Q: The target is a CopC domain-containing protein: MKILHILAAAPVFLMSALPASAHTMIASSNIEEGAELAAAPEAFEFSFGKEVGLASLELETSEGEAIDLSFKRPQQMNEQFSVPLPALDTGSYVLKWRAVAKDGHVMQGEIDFTIAG

The starting minibinder is: SSEEEARIELKKLLERYKELLEQLKDIGSAVGFIIKNIIKNAIKQIEQVKGGYKEALKLYKEIFEYLKEKAEQVQ

Co-folded model of the target and the binder:
Amino acid sequence: MKILHILAAAPVFLMSALPASAHTMIASSNIEEGAELAAAPEAFEFSFGKEVGLASLELETSEGEAIDLSFKRPQQMNEQFSVPLPALDTGSYVLKWRAVAKDGHVMQGEIDFTIAG
Amino acid sequence: SSEEEARIELKKLLERYKELLEQLKDIGSAVGFIIKNIIKNAIKQIEQVKGGYKEALKLYKEIFEYLKEKAEQVQ
């Protein structure tokens, strides 16, 4: 089962059961998992490789503080999205996305990244 | 517990999905069929949730808001 699981014990177990961003739904992105960036890009640009409805996109610090993106749900299903980002201070961040495909498949994922400054 | 609270809220959300599906029962457009199909699949997925209720609740709340907006557009 899954569980918070990620805090599981042995490093070997963690390497085999990585939950965050483990979804293979994002085919390309200008912010890769674990990226270290000098500054936030002007927009988060990403693609799923198939049409999805993007239900939400959130940005948080690694401590869980929400950063307002003024996100507006795209009205049309699309393969690619571009969502403006604010300037970000040095620190660690998580992008959290939620989407649904035309066949009804509901999916979500996260991208961890850092701004090194 | 906050997981049990989330489980209860997820059950309430499930009823809102069922109500939304009923609201669309007479919509016959192509987009309407896609939306109804997504709602039906979400209902099945929610009924099968066995843990991780806080995460599930957040996910299906956001999907519900998307579907509600689409439902308004097709009515």
């Amino acid at each position: 089962m899954k569980i918070l699981h990620i805090l599981a014990a042995a490093p070997v177990f963690l390497m085999s059961a990585l939950p965050a961003s483990a979804h293979t739904m994002i085919a390309s992105s200008n912010i890769e998992e674990g990226a270290e960036l000098a500054a936030a890009p002007e927009a988060f640009e990403f693609s799923f490789g198939k049409e999805v409805g993007l239900a939400s996109l959130e940005l948080e610090t690694s401590e869980g503080e929400a950063i307002d993106l003024s996100f507006k749900r795209p009205q049309q299903m699309n393969e690619q999205f571009s969502v403006p980002l604010p300037a970000l201070d040095t620190g660690s961040y998580v992008l959290k996305w939620r989407a649904v495909a035309k066949d009804g498949h509901v999916m979500q994922g996260e991208i961890d990244f850092t701004i090194a400054g | 517990s906050s997981e049990e609270e989330a489980r209860i809220e997820l059950k309430k959300l499930l009823e809102r999905y069922k109500e939304l599906l009923e609201q669309l029962k007479d919509i016959g457009s192509a987009v309407g069929f896609i939306i109804k199909n997504i709602i039906k699949n979400a209902i099945k997925q929610i009924e099968q949730v066995k843990g991780g209720y806080k995460e599930a609740l957040k996910l299906y709340k956001e999907i519900f808001e998307y579907l509600k907006e689409k439902a308004e557009q097709v009515q």

A: The structures are computed rather than measured, so every effect on binding is a prediction.

Q: Tell me if I63F compromises binding, with the starting design as the reference.

A: Yes, predicted binding is severely compromised. Binder I63, on helix 3, rests against target strand residues A99 and V106. With phenylalanine, the binder has no reliable placement on the target, perhaps because the ring is too bulky for this spot.

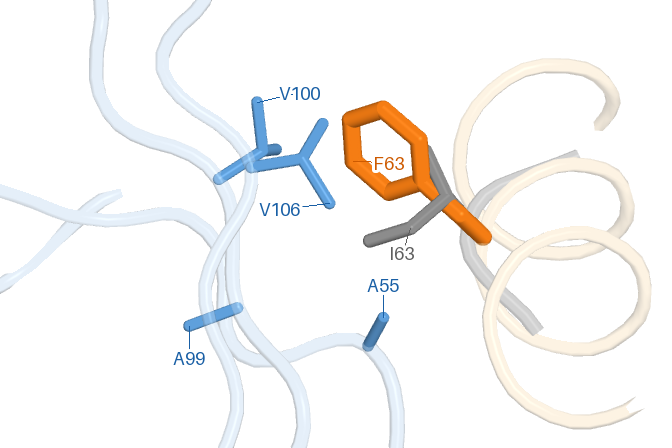
I63F overlaid on the reference pose, with the old side chain gray, the new one orange, and target A55, A99, V100 and V106 blue. Each close-up shows one of several predicted models, with close polar atoms joined by dashes; some don't hold up in repeat predictions, and the text doesn't count them.

Q: Is it correct to say that the Q45Y design outperforms the reference?

A: No, it is predicted to underperform. Binder Q45, on helix 2, hydrogen-bonds to the backbone of target G104 and leans on V106. Tyrosine makes no lasting contact, suggesting that the amide suits this exposed backbone better.

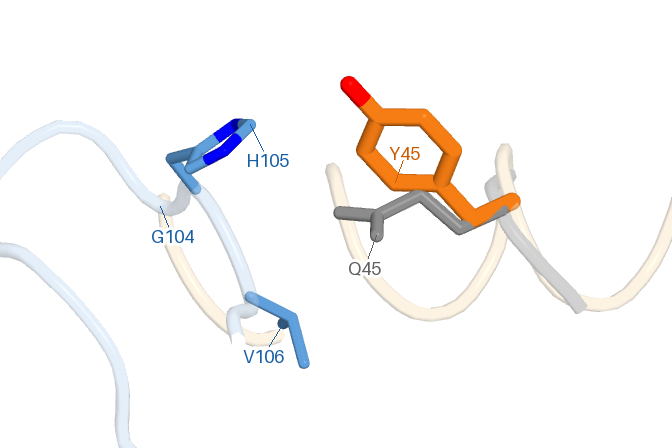
Q45Y beside target G104, H105 and V106.

Q: Real talk, is E62V bad news for binding?

A: No, good news: predicted binding rises, and this becomes the reference. Binder E62, on helix 3, forms a salt bridge with target R73 but lies near the negatively charged target E58. Valine instead nestles against target A55 and R98. Binder Q73 gains a hydrogen bond to target Q75, while binder K58 loses its salt bridge to target E58. The long glutamate may simply fit poorly here.

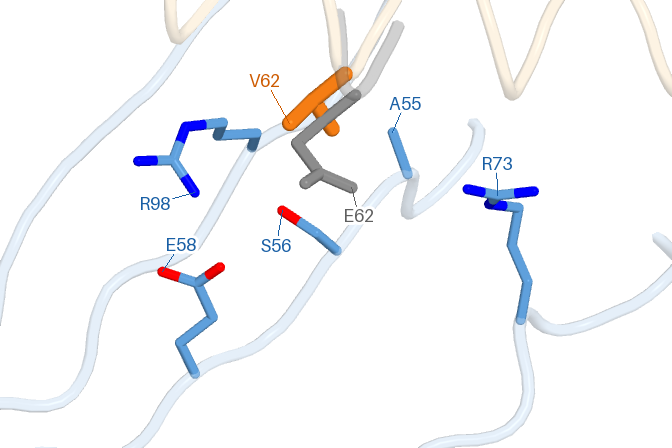
E62V among target A55, S56, E58, R73 and R98.

Q: Is the design with Y66F and E69D predicted to be the better binder?

A: No, predicted worse. On helix 3, the ring at binder position 66 keeps target G53, R73 and V100 as neighbors and trades A55 for M77. Binder position 69 retains its salt bridge to target R73. Either the missing hydroxyl or the shorter acid could be responsible.

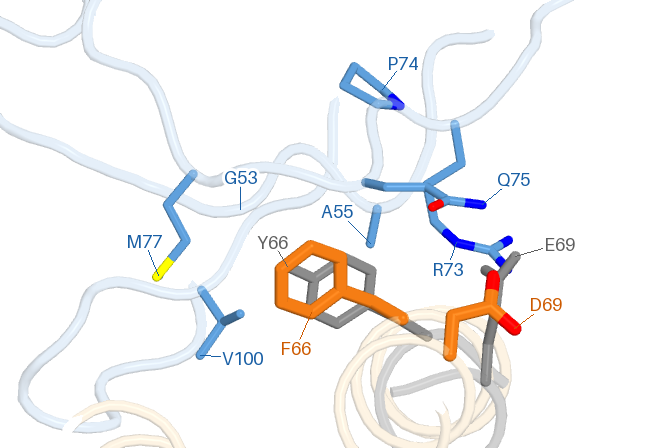
Y66F and E69D near target G53, A55, R73, M77 and V100.

Q: If V62D were made, would you call the result a stronger or weaker binder?

A: Stronger, by prediction, so it is the new reference. Where valine offers only packing, aspartate hydrogen-bonds to target S56 and forms a salt bridge with target R98. Binder K58 also pairs with target E58 again, and binder E69 settles against target R73. These gains seem to outweigh placing an acid near target E58.

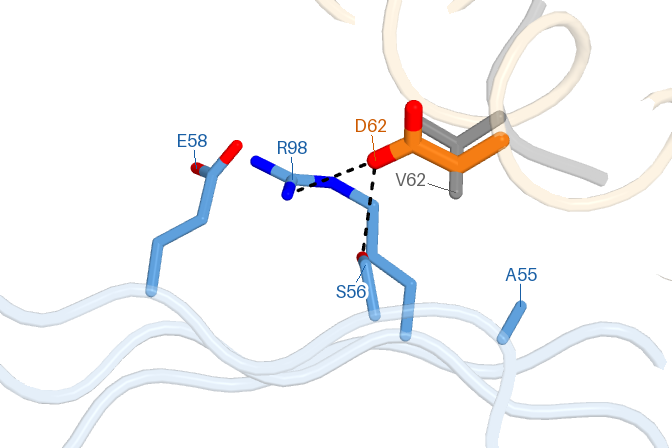
V62D with target A55, S56, E58 and R98.

Q: Is binding better after I38T, or not?

A: Not better; it is predicted to be worse. Both side chains reach from helix 2 to target V100 and G104, but the binder shifts. Its N41, Y60 and I63 lose packing against target G104, V106 and A99, respectively. The smaller, more polar threonine may support the helix less well.

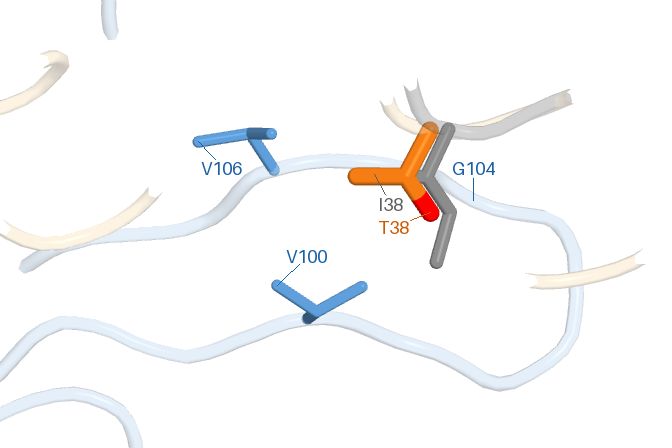
I38T by target V100, G104 and V106, with the reference overlaid on the new pose.

Q: Tell me if N37L compromises binding.

A: Yes, modeled binding falls sharply. Binder N37, on helix 2, only grazes target K102, D103 and G104. Leucine presses against D103, while binder I34 and E69 lose packing against target K102 and R73, respectively. A greasy side chain may be a poor match for this charged loop.

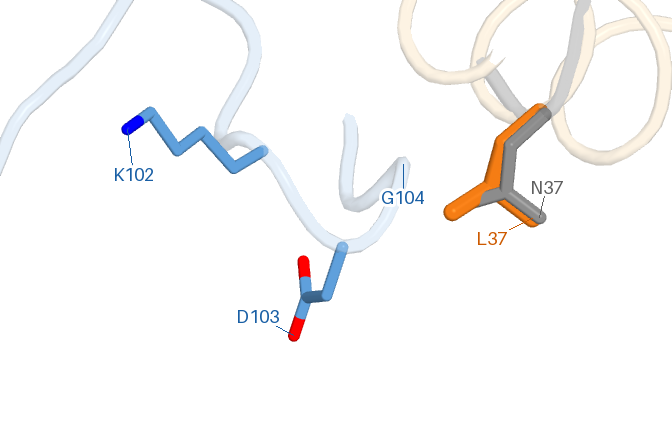
N37L beside target K102, D103 and G104.

Q: Is it correct to say that N37E with Q73Y outperforms the reference?

A: No, it is expected to underperform. Binder E37 has no stable partner, whereas asparagine brushes the target loop. Near the end of helix 3, binder Y73 lies against target Q75, which glutamine touches only lightly. Binder E69 loses packing against target R73. This design alone cannot separate the two substitutions.

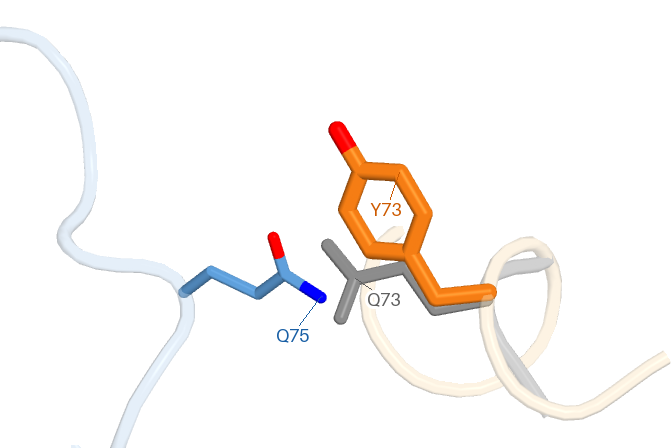
Q73Y by target Q75, with the reference overlaid on the new pose.

Q: Real talk, are D62E and I63L together bad news?

A: Yes, predicted binding suffers greatly. In the reference, binder D62 engages target S56 and R98, and binder I63 sits against target A99, V100 and V106. No dependable bound arrangement emerges after the substitutions. Charge and hydrophobicity are preserved, so length or branching probably matters at one or both positions.

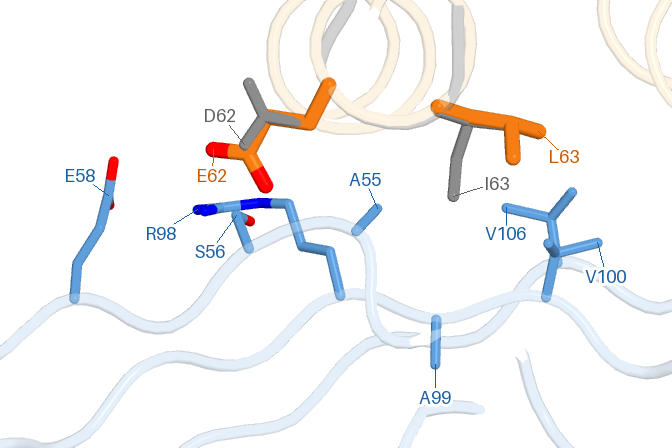
D62E and I63L overlaid on the reference pose, near target S56, R98, A99, V100 and V106.

Q: Is the design with L59M and Y66F predicted to be the better binder?

A: No, predicted worse. On helix 3, binder position 59 still meets target R98, V106 and Q108, and position 66 still meets target G53, A55, R73 and V100. Apart from binder E69 losing packing against target R73, the contacts explain little. Both designs containing Y66F fare worse, but neither isolates it.

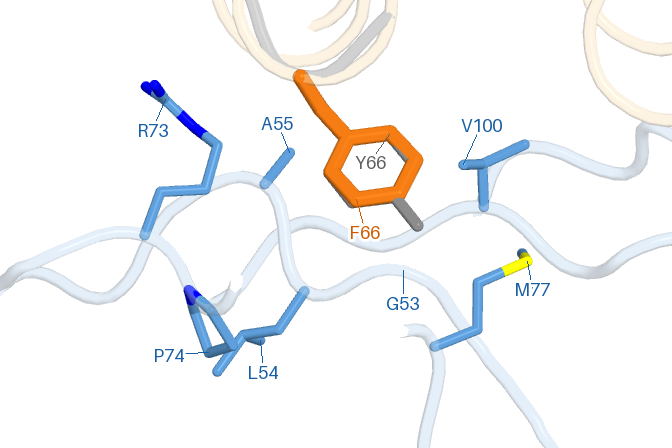
Y66F among target G53, A55, R73 and V100, with the reference overlaid on the new pose.

Q: If Q73Y were made alone, would you call the result stronger or weaker?

A: Neither; predicted binding is comparable, and the reference stays. Tyrosine turns a light touch on target Q75 into fuller packing, to no evident benefit. That points to N37E as the likely liability in the earlier pair.

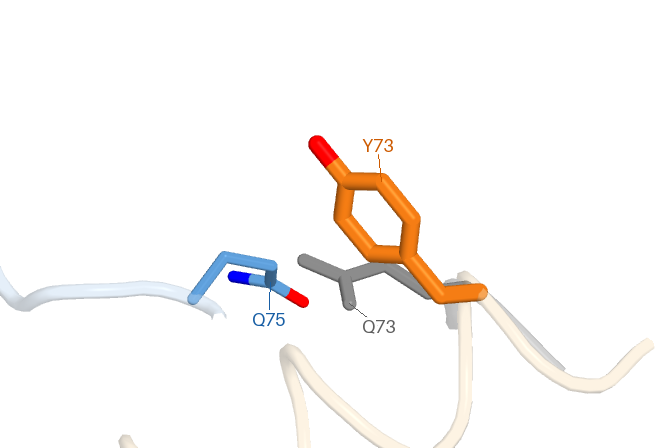
Q73Y next to target Q75.

Q: Is binding better after I63F, now that the binder carries D62?

A: No, it is predicted to be far worse. Isoleucine fits against target A99, V100 and V106, while phenylalanine again leaves the binder without a convincing placement. Changing the neighbor apparently makes no room for the ring.

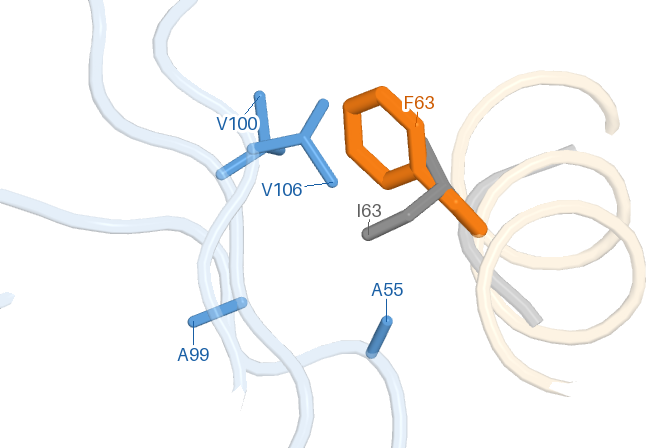
I63F overlaid on the reference pose, with target A55, A99, V100 and V106.

Q: Tell me if I63E compromises binding.

A: Yes, computed binding is badly compromised, and the binder's placement is uncertain. Glutamate would bring a charge to the nonpolar patch of target A99, V100 and V106 that isoleucine covers, and burying it there is probably costly.

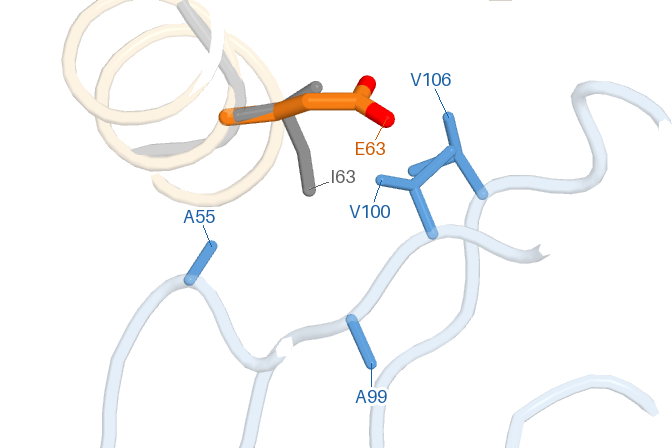
I63E overlaid on the reference pose, near target A55, A99, V100 and V106.

Q: Is it correct to say that D62N outperforms the reference?

A: No, it is predicted to underperform by a wide margin. Asparagine still touches target S56 and R98, but the hydrogen bond and salt bridge disappear, as does binder E69's packing against target R73. Since the two side chains are similar in size, aspartate's advantage likely comes from its charged group.

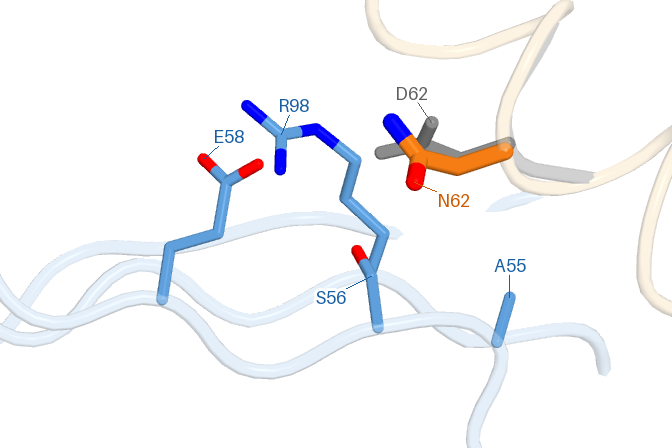
D62N with target A55, S56, E58 and R98.

Q: Real talk, is A42V with I63V bad news for binding?

A: No, good news: modeled binding rises, making this the reference. Binder A42, on helix 2, has no consistent contact, but valine reaches target V106. Binder V63 keeps target V100 and V106 while giving up A99. Binder Q45 adds a hydrogen bond to the backbone of target V106, and binder I38 trades target V100 for K102, which binder I34 releases. The two valines may share the space well, though neither can be credited alone.

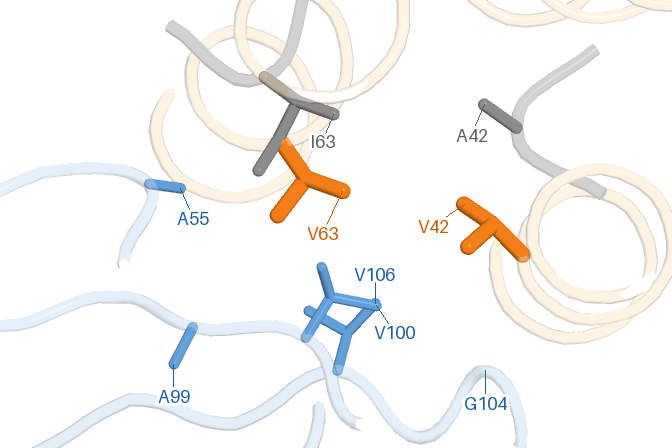
A42V and I63V around target A99, V100, G104 and V106.

Q: Is the design with V49I and K50E predicted to be the better binder?

A: No, predicted comparable, so the reference stands. Both sit in a binder loop, where position 49 makes no regular target contact either way. Glutamate loses binder K50's contact with target A17, and binder V42, E55 and Q73 also shed contacts. These losses do not explain the level outcome.

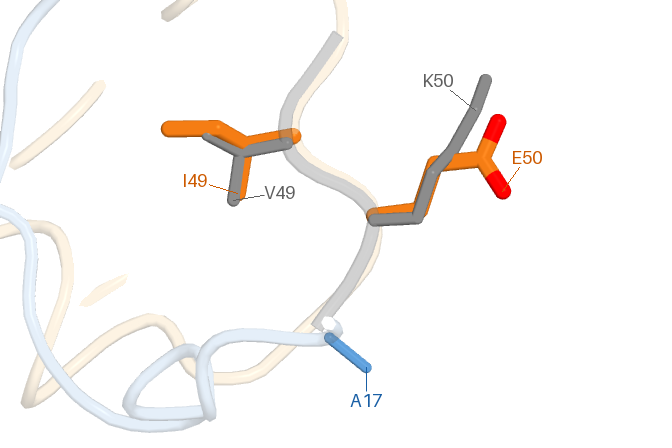
V49I and K50E with target A17.

Q: Which design is best overall?

A: The one carrying A42V, E62D and I63V relative to the start. It has a confidently modeled interface and is predicted to bind far better than the starting design: SSEEEARIELKKLLERYKELLEQLKDIGSAVGFIIKNIIKNVIKQIEQVKGGYKEALKLYKDVFEYLKEKAEQVQ

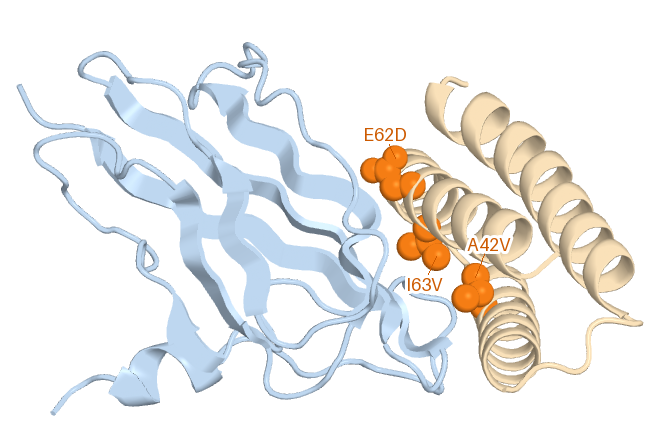
The final complex, with the target pale blue, the binder pale orange, and A42V, E62D and I63V as orange spheres.

Q: What does this target want from a binder?

A: The predictions favor compact nonpolar side chains over target V100 and V106, with valines at binder positions 42 and 63 the best pairing tried. They favor aspartate at 62, whose short acidic side chain engages target S56 and R98. Around these, binder I38, L59 and Y66 supply packing, the amides of N41 and Q45 hydrogen-bond to the target backbone, and K58 and E69 pair with target E58 and R73.

Above all, they argue against phenylalanine or glutamate at binder position 63, asparagine at 62 and leucine at 37. Tyrosine at 45, threonine at 38 and probably glutamate at 37 are also disfavored. Even conservative pairs, such as D62E with I63L, can carry a large predicted cost, so side-chain shape appears to matter alongside chemical class.